Changes to a minibinder against an Alicyclobacillus 8-oxo-dGTP diphosphatase

The target was 8-oxo-dGTP diphosphatase from Alicyclobacillus, and the binder was a helical protein of 92 residues.

Target sequence: MFSRAIEWEWFPFSAAREPAAILAVIPFSGGWIWVKHPQRGWELPGGKRESNEPPEQALRREVFEEAGALITNPQLIMQYLVPVEKDSFHVKWVYLCELEDIQKRPASSEIVDVRCFRPTPSPDMVKDRPDMSFVVKDGVYTELYRKLAKNFFEKN

Starting binder: MKIDIKRLNKLINSQLNLISGIDTGGDQDLIIAIFRLKRAYDKGDEEKELQKALVDILEFVDKHREKMPEEALKLLEENKDFVEEVKEAYNQ

Modelled complex:
């Protein structure tokens, strides 16, 4: 089994690291909000932080640019590492967010579709679907699903 | 005169279950309509927002009629008089 993520840690972190990118889990209507990248396919909203951009500002910018989503009450829930070169890696932070509003995404957005998958697809379904981005075909999505999606479905 | 809120809610949810997976080439009108519905439940201001949600869903279905599952179209036809009643109530 292959995973791009080499390790992850649920909040609270033993050592917080400066994130290069963020990822958003936005539960809504019994599912999660997903975005479709034109080349990669369906994935969770997120993206790279800009130089000197606070992580929550990057979060709000990316979810709006990609999904037209305005979020509230972001909770930092996970830190994970993705290898990029020998001896280096990107740090990613995952936020659990509440949807405050949703609008049409900006015309400048590279994202070609936005959906609430209800329920959010299981890791096995993600791995089997060619229209799913390989960036969600890893152990991090599996952990997010196991902990967050199961709680949503079991409680209602 | 008065809209059957239970029936309206059931129709909306049934229709959403039938159409929410359709590939429309990026049309966000449906996810926005679903959000409006959820917000109405949270605020308790549900009759007018449920009426608007149905109207928005009908517009989405009409816009993408070629892609609609047969069952989605049948459900609206089976409820045709009720759908018209809701549309009339919303426009007042």
């Amino acid at each position: 089994m292959f995973s791009r993520a080499i390790e992850w840690e649920w909040f609270p972190f033993s050592a917080a690291r400066e994130p290069a990118a963020i990822l958003a889990v936005i539960p809504f209507s019994g599912g999660w909000i997903w975005v479709k990248h034109p080349q990669r396919g369906w994935e969770l909203p997120g993206g790279k932080r800009e130089s000197n951009e606070p992580p929550e500002q990057a979060l709000r910018r990316e979810v709006f640019e990609e999904a037209g989503a305005l979020i509230t009450n972001p909770q930092l829930i996970m830190q994970y590492l993705v290898p990029v070169e020998k001896d280096s890696f990107h740090v990613k932070w995952v936020y659990l967010c509440e949807l405050e509003d949703i609008q049409k995404r900006p015309a400048s957005s590279e994202i070609v579709d936005v959906r609430c998958f209800r329920p959010t697809p299981s890791p096995d379904m993600v791995k089997d679907r060619p229209d799913m981005s390989f960036v969600v075909k890893d152990g991090v999505y599996t952990e997010l699903y196991r902990k967050l999606a199961k709680n949503f479905f079991e409680k209602n | 005169m008065k809209i059957d809120i239970k029936r309206l809610n059931k129709l909306i949810n049934s229709q959403l279950n039938l159409i929410s997976g359709i590939d429309t080439g990026g049309d966000q009108d449906l996810i926005i309509a679903i959000f409006r519905l959820k917000r109405a439940y949270d605020k308790g201001d549900e009759e007018k927002e449920l009426q608007k949600a149905l109207v928005d869903i009908l517009e989405f279905v009409d816009k993408h009629r070629e892609k609609m599952p047969e069952e989605a179209l049948k459900l609206l036809e089976e409820n045709k008089d009720f759908v018209e009643e809701v549309k009339e109530a919303y426009n007042q």

The target site comprised strand residues F28, L99 to I102 and V112 to C116, together with loop residues including S29, Q103 to R105, R118 and the C-terminal region around K155. All structures and changes in binding were computed, and none was measured. Each trial was made on, and compared with, the best design at that point, called the parent.

Trial 1. R39→F replaced an arginine in binder helix 2 that only grazed target E100 and D101. The variant was predicted to be a weaker binder, and the starting design remained the parent. No reliable pose was obtained. Losing a positive charge near acidic residues may have mattered, although such marginal contacts explained little.

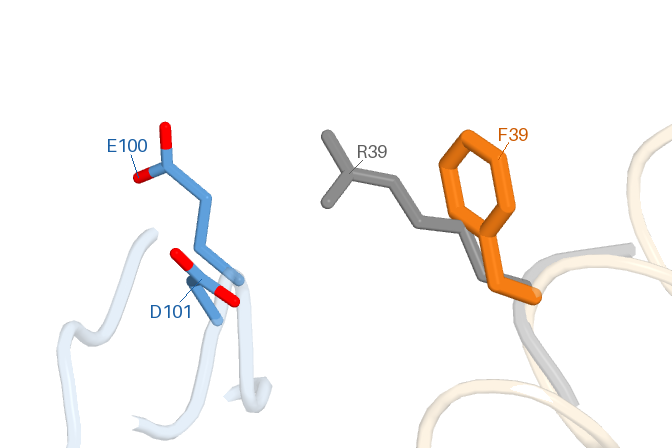
R39→F near target E100 and D101, with the old side chain in gray, the new one in orange and target residues in blue. Only one of the repeated predictions is pictured each time, with dashes for its possible hydrogen bonds; the text counts only contacts that most of the models share.

Trial 2. G26→A/D29→G altered a binder loop glycine whose backbone hydrogen-bonded to target R105, and a helix 2 aspartate that formed a salt bridge with target K104. Were the binder to take on both, the predicted result would be a loss of binding, so neither was kept. The variant could not be placed with confidence. Alanine may have restricted the loop, while glycine removed a charge pair and may have loosened the helix.

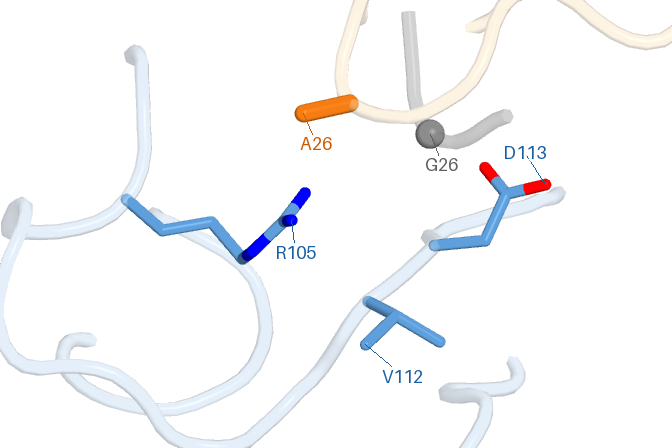
G26→A with target R105, V112 and D113.

Trial 3. F35→T/K43→R changed two positions in binder helix 2. F35 lay against target F28 and L99 through I102, whereas K43 had no stable contact. The predicted effect was favorable, and the variant became the parent. The pose shifted: T35 touched only target F28 and I102, and R43 hydrogen-bonded to the target E100 backbone. Binder N13, T24 and R36 gained hydrogen bonds to target R118, D113 and the I102 backbone, respectively, while binder G26 and Q28 lost hydrogen bonds. The smaller side chain may have let the helix reseat, but neither change was tested alone.

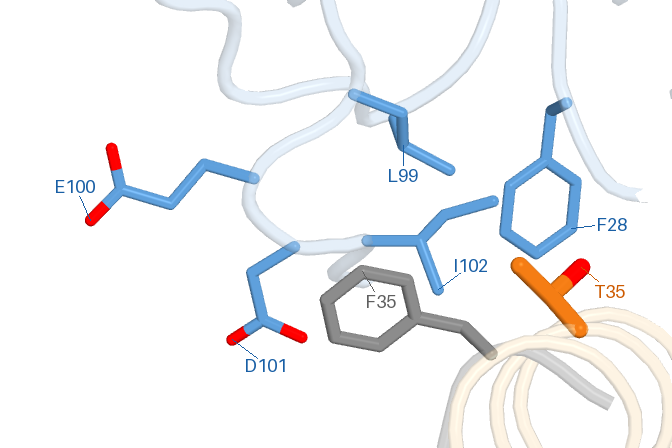
F35→T with target F28 and L99 through I102.

Trial 4. T24→H/G44→Q affected two binder loops, where T24 hydrogen-bonded to target D113 and the G44 backbone to target K155. The variant behaved as a compromised binder in the prediction and was dropped. Both bonds survived, but binder R43 lost its bond to the target E100 backbone. Replacing the neighboring glycine may have disturbed the end of helix 2, though the histidine could also have contributed.

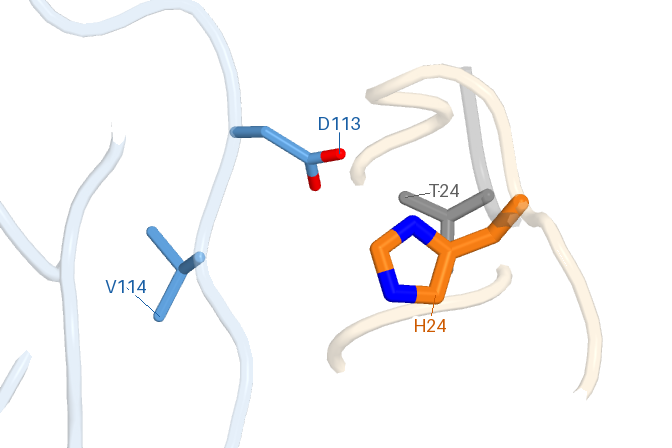
T24→H with target D113 and V114.

Trial 5. D23→N/R43→Y replaced a binder loop aspartate close to the like charge of target D113, and the arginine bonded to the target E100 backbone. Adopting the pair was predicted to cause a large loss of binding, and the parent stood. No dependable complex emerged. Any relief of repulsion was apparently outweighed, plausibly because tyrosine could not reproduce the arginine's interaction.

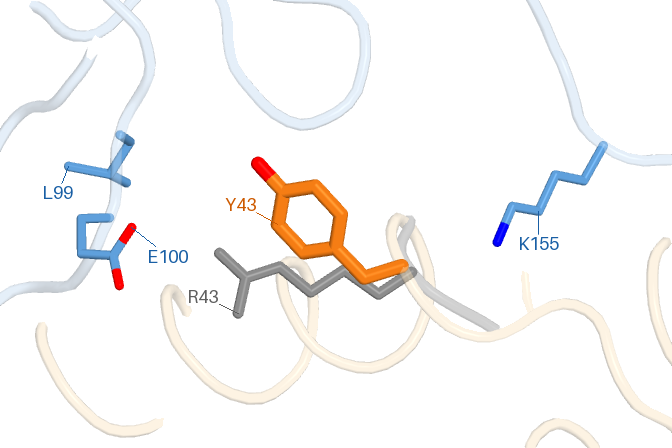
R43→Y with target L99, E100 and K155.

Trial 6. G25→Y put an aromatic ring on a binder loop residue that had only brushed target D113. The computed effect was strongly unfavorable, and the change was discarded. The binding geometry became uncertain. The loop may have lacked room for the ring or needed a backbone conformation that favors glycine.

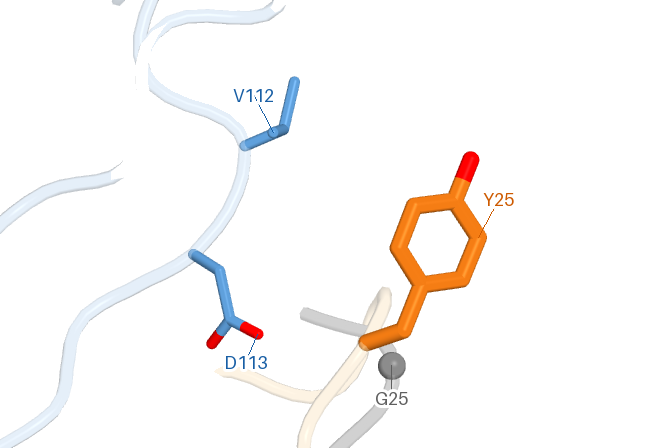
G25→Y laid onto the parent's pose, with target V112 and D113.

Trial 7. L50→H changed a leucine in binder helix 3 that made marginal contact with target K155. The variant was predicted to be a much poorer binder and was not kept. It had no well-defined pose. So faint a contact did not account for this; a polar ring may instead have disrupted packing among the binder's own helices.

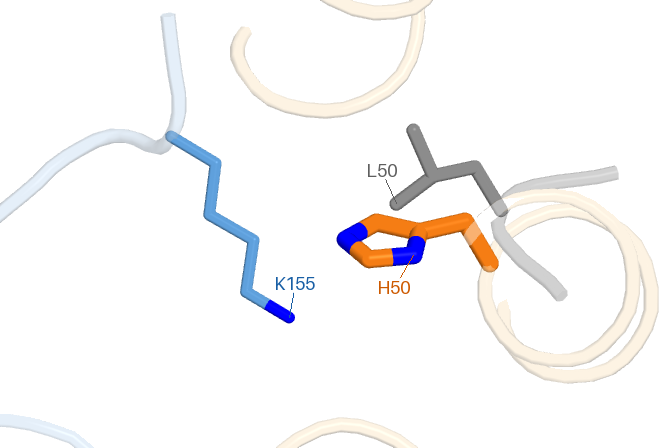
L50→H laid onto the parent's pose, with target K155.

Trial 8. T35→F/E88→K restored phenylalanine where threonine touched target F28 and I102, and reversed a charge in binder helix 4 that had no stable target contact. Together they were predicted to reduce binding, so the parent was retained. F35 regained target L99, E100 and D101, and the pose shifted. Binder G21 and D23 engaged target R115 and binder G26 bonded to target R105, but binder T24, Q28 and I31 lost contacts with target D113, R105 and V114, respectively. K88 stayed clear of the target. This was consistent with a small residue at 35 seating the helix better, although a charge effect from K88 was not excluded.

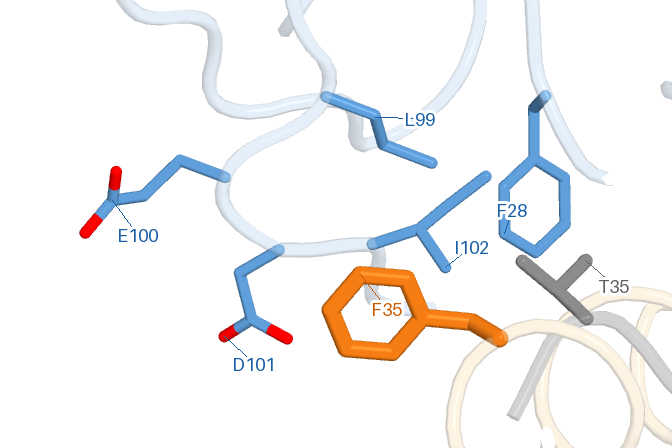
T35→F with target F28 and L99 through I102.

Trial 9. I32→Y enlarged a binder helix 2 residue that rested on target I102, Q103 and K104. The predicted effect was highly unfavorable, and isoleucine was retained. The variant found no convincing placement. Tyrosine was probably too large for a closely fitted position.

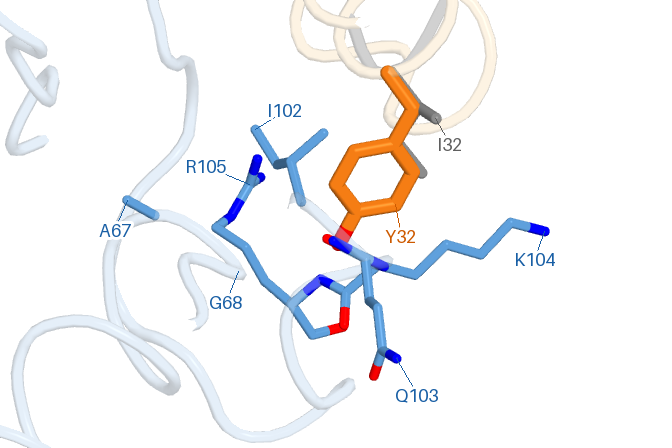
I32→Y laid onto the parent's pose, with target A67, G68 and I102 through R105.

Trial 10. K38→M replaced a binder helix 2 lysine lying against target F28 and S29. The variant behaved as an improved binder in the prediction and became the parent. M38 contacted target F28 and C116, and its backbone hydrogen-bonded to target S29. The backbone of binder N13 also gained a bond to target R118. Methionine likely suited this nonpolar patch by offering a similar reach without the charge.

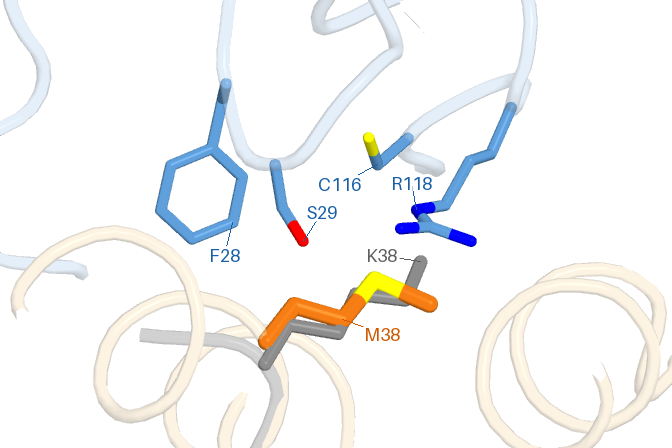
K38→M with target F28, S29, C116 and R118.

Trial 11. R36→L removed a binder helix 2 arginine that paired with target D101 and hydrogen-bonded to the target I102 backbone. With this change, predicted binding was about the same, and the parent was kept. L36 only skimmed those residues. The polar bonds apparently added little net benefit, perhaps because water competed for them.

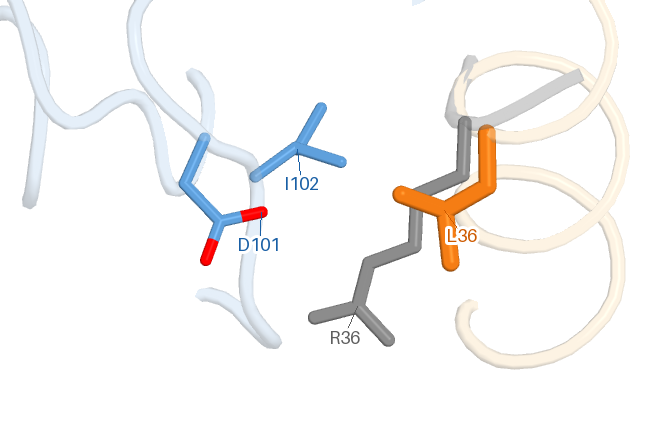
R36→L with target D101 and I102.

Trial 12. R36→K/R39→Y replaced the same arginine along with binder R39, which in this parent touched target F28, bonded to the E100 backbone and paired with D101. No appreciable effect was predicted, and neither change was carried forward. K36 rested on target I102, while Y39 lay against target F28 and E100 and kept the backbone bond. Binder M38 reached target R118. The salt bridges to target D101 disappeared, as did one between binder R43 and target E100, so added packing may have offset lost charge pairing.

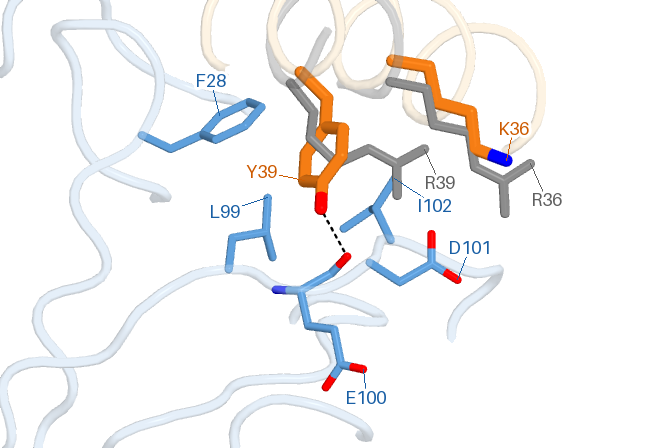
R36→K/R39→Y with target F28 and L99 through I102.

Trial 13. D45→S replaced a binder loop aspartate that formed a salt bridge with target K155. The variant was predicted to be equivalent to the parent, which stayed in place. S45 made no lasting contact. Binder G44 lost its bond to target K155 and binder R43 its salt bridge with target E100, while binder M38 reached target R118. Pairing with a lysine near the target's terminus was probably worth little.

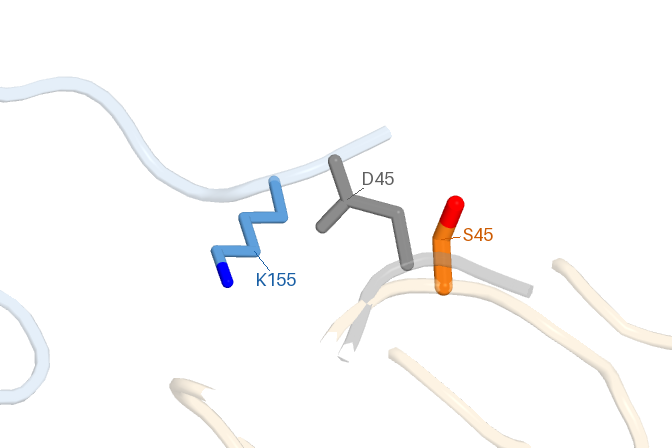
D45→S with target K155.

Trial 14. N9→Y/R43→E altered a binder helix 1 asparagine touching target K155, and the arginine that held target E100 through a backbone hydrogen bond and a salt bridge. Taking on both was predicted to weaken binding sharply, and they were dropped. No trustworthy pose resulted. Glutamate would be expected to repel target E100, but crowding by the tyrosine was also possible.

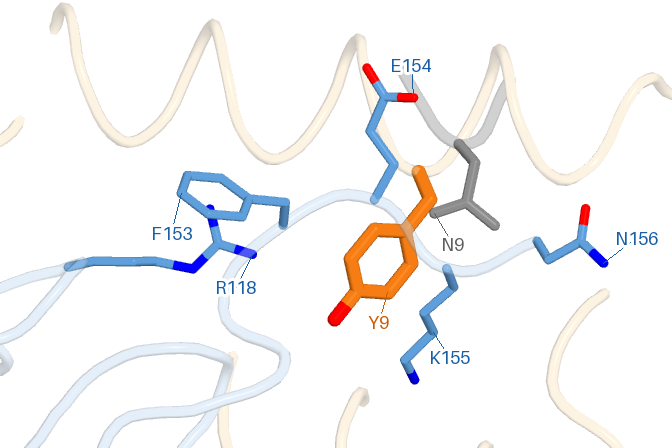
N9→Y laid onto the parent's pose, with target R118 and F153 through N156.

Trial 15. D45→T again replaced the binder aspartate paired with target K155. The computed effect was neutral, and the parent was unchanged. T45 made only glancing contact with that lysine. As with serine, the salt bridge appeared dispensable.

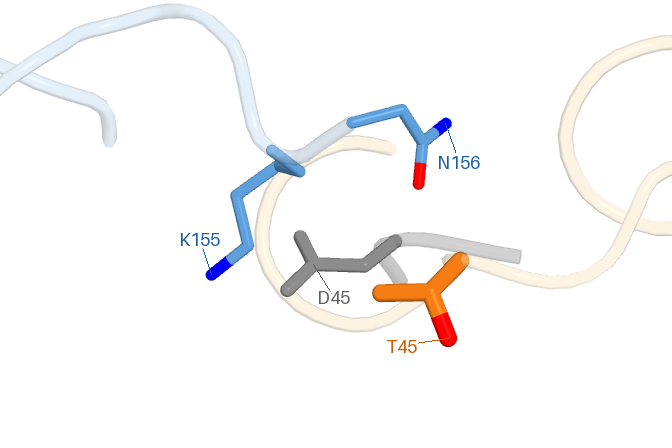
D45→T with target K155 and N156.

Trial 16. N17→K/I31→N changed a binder helix 1 asparagine hydrogen-bonded to target R118, and a helix 2 isoleucine resting on target V114. The variant was modelled as a severely compromised binder and was set aside. K17 scarcely reached target R118, and binder N13 also lost its bonds to that arginine. N31 still touched target V114, and new bonds joined binder G26 to target D113 and binder D42 to target S29. A positive charge beside arginine and a polar amide against valine were both plausible causes.

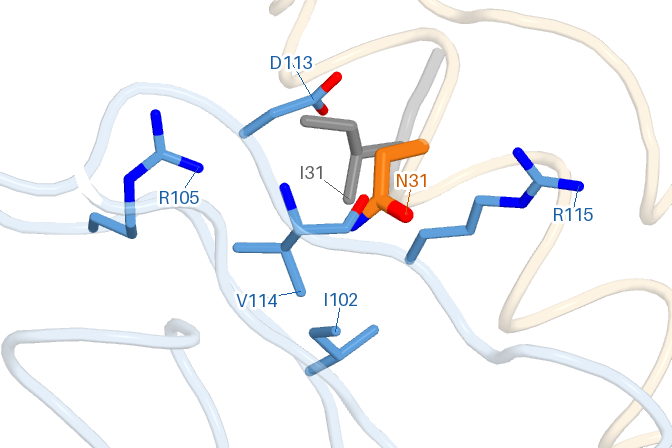
I31→N with target I102, R105, D113, V114 and R115.

Trial 17. L16→I/D29→Y replaced a binder helix 1 leucine lying against target R118, and the aspartate paired with target K104. A large loss of binding was predicted, so the parent was kept. The complex was not modelled with confidence. As in trial 2, the salt bridge to target K104 was removed, but a β-branched isoleucine may also have fitted helix 1 poorly.

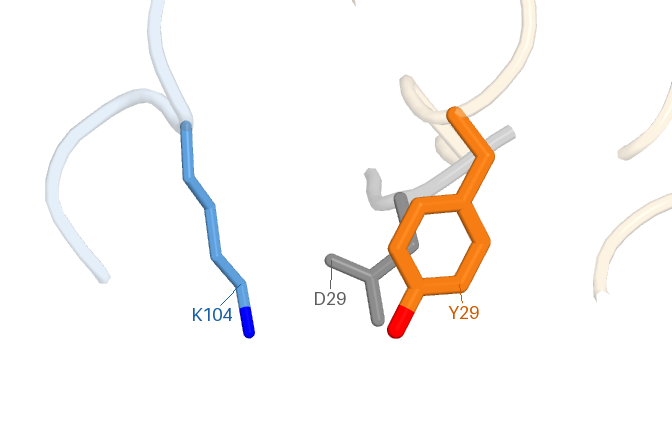
D29→Y with target K104.

Trial 18. R39→F was made on the current parent, where the binder arginine touched target F28, bonded to the E100 backbone and paired with D101. The predicted effect was favorable, and the change was kept. F39 lay across target F28, L99, E100 and D101. Binder M38 reached target R118 and binder D42 bonded to target S29, while binder R43 lost its salt bridge with target E100. The contrast with trial 1 suggested a dependence on context: F35 had then covered this same surface, and T35 probably left it open to a ring one helical turn away. Tyrosine had brought no gain in trial 12, but it did not reach target L99 and was accompanied by another change.

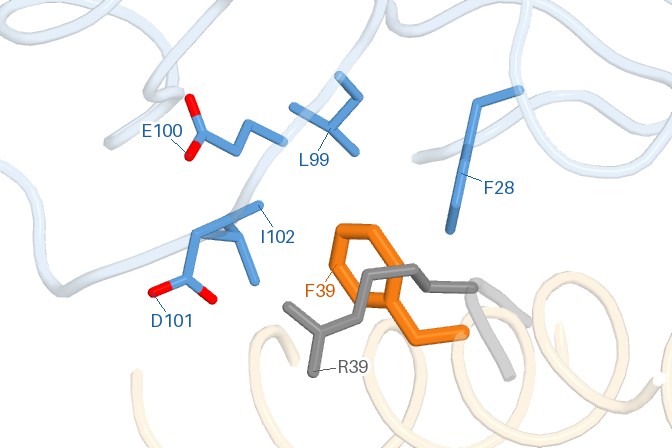
R39→F with target F28 and L99 through I102.

The best design overall came from trial 18 and carried F35→T/K38→M/R39→F/K43→R. It was predicted to bind far better than the starting design, with a confidently modelled interface.

Final binder: MKIDIKRLNKLINSQLNLISGIDTGGDQDLIIAITRLMFAYDRGDEEKELQKALVDILEFVDKHREKMPEEALKLLEENKDFVEEVKEAYNQ

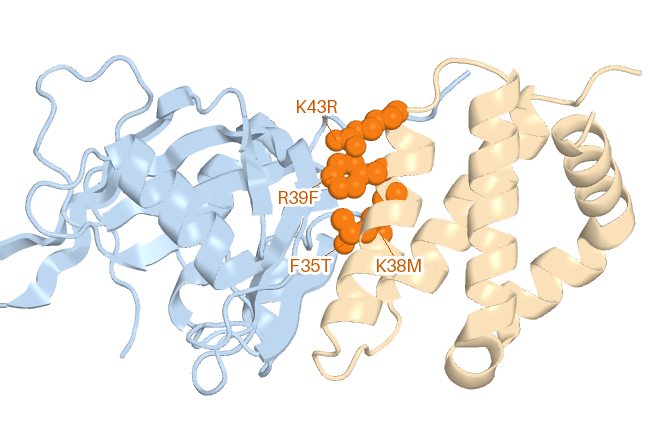
The final complex, with the target in pale blue, the binder in pale orange and side chains that differ from the start as orange spheres.

The predictions favored an interface centered on binder helix 2, with compact nonpolar I31 and I32 against target V114 and I102 to K104. Around target F28, they favored small T35, uncharged M38 and aromatic F39, the last only on the later parent. The favored polar surroundings were binder N13 and N17 at target R118, T24 at target D113, acidic D29 at target K104 and R43 at the target E100 backbone, although evidence for these came from paired changes or modelled contacts alone. The salt bridges from binder positions 36 and 45 appeared optional.

The predictions disfavored tyrosine at binder positions 25 and 32, histidine at 50, and phenylalanine at both 35 and 39 together. With less certainty, they also argued against replacing binder G26, D29, R43 or G44, placing a positive charge opposite target R118, or making binder position 31 polar.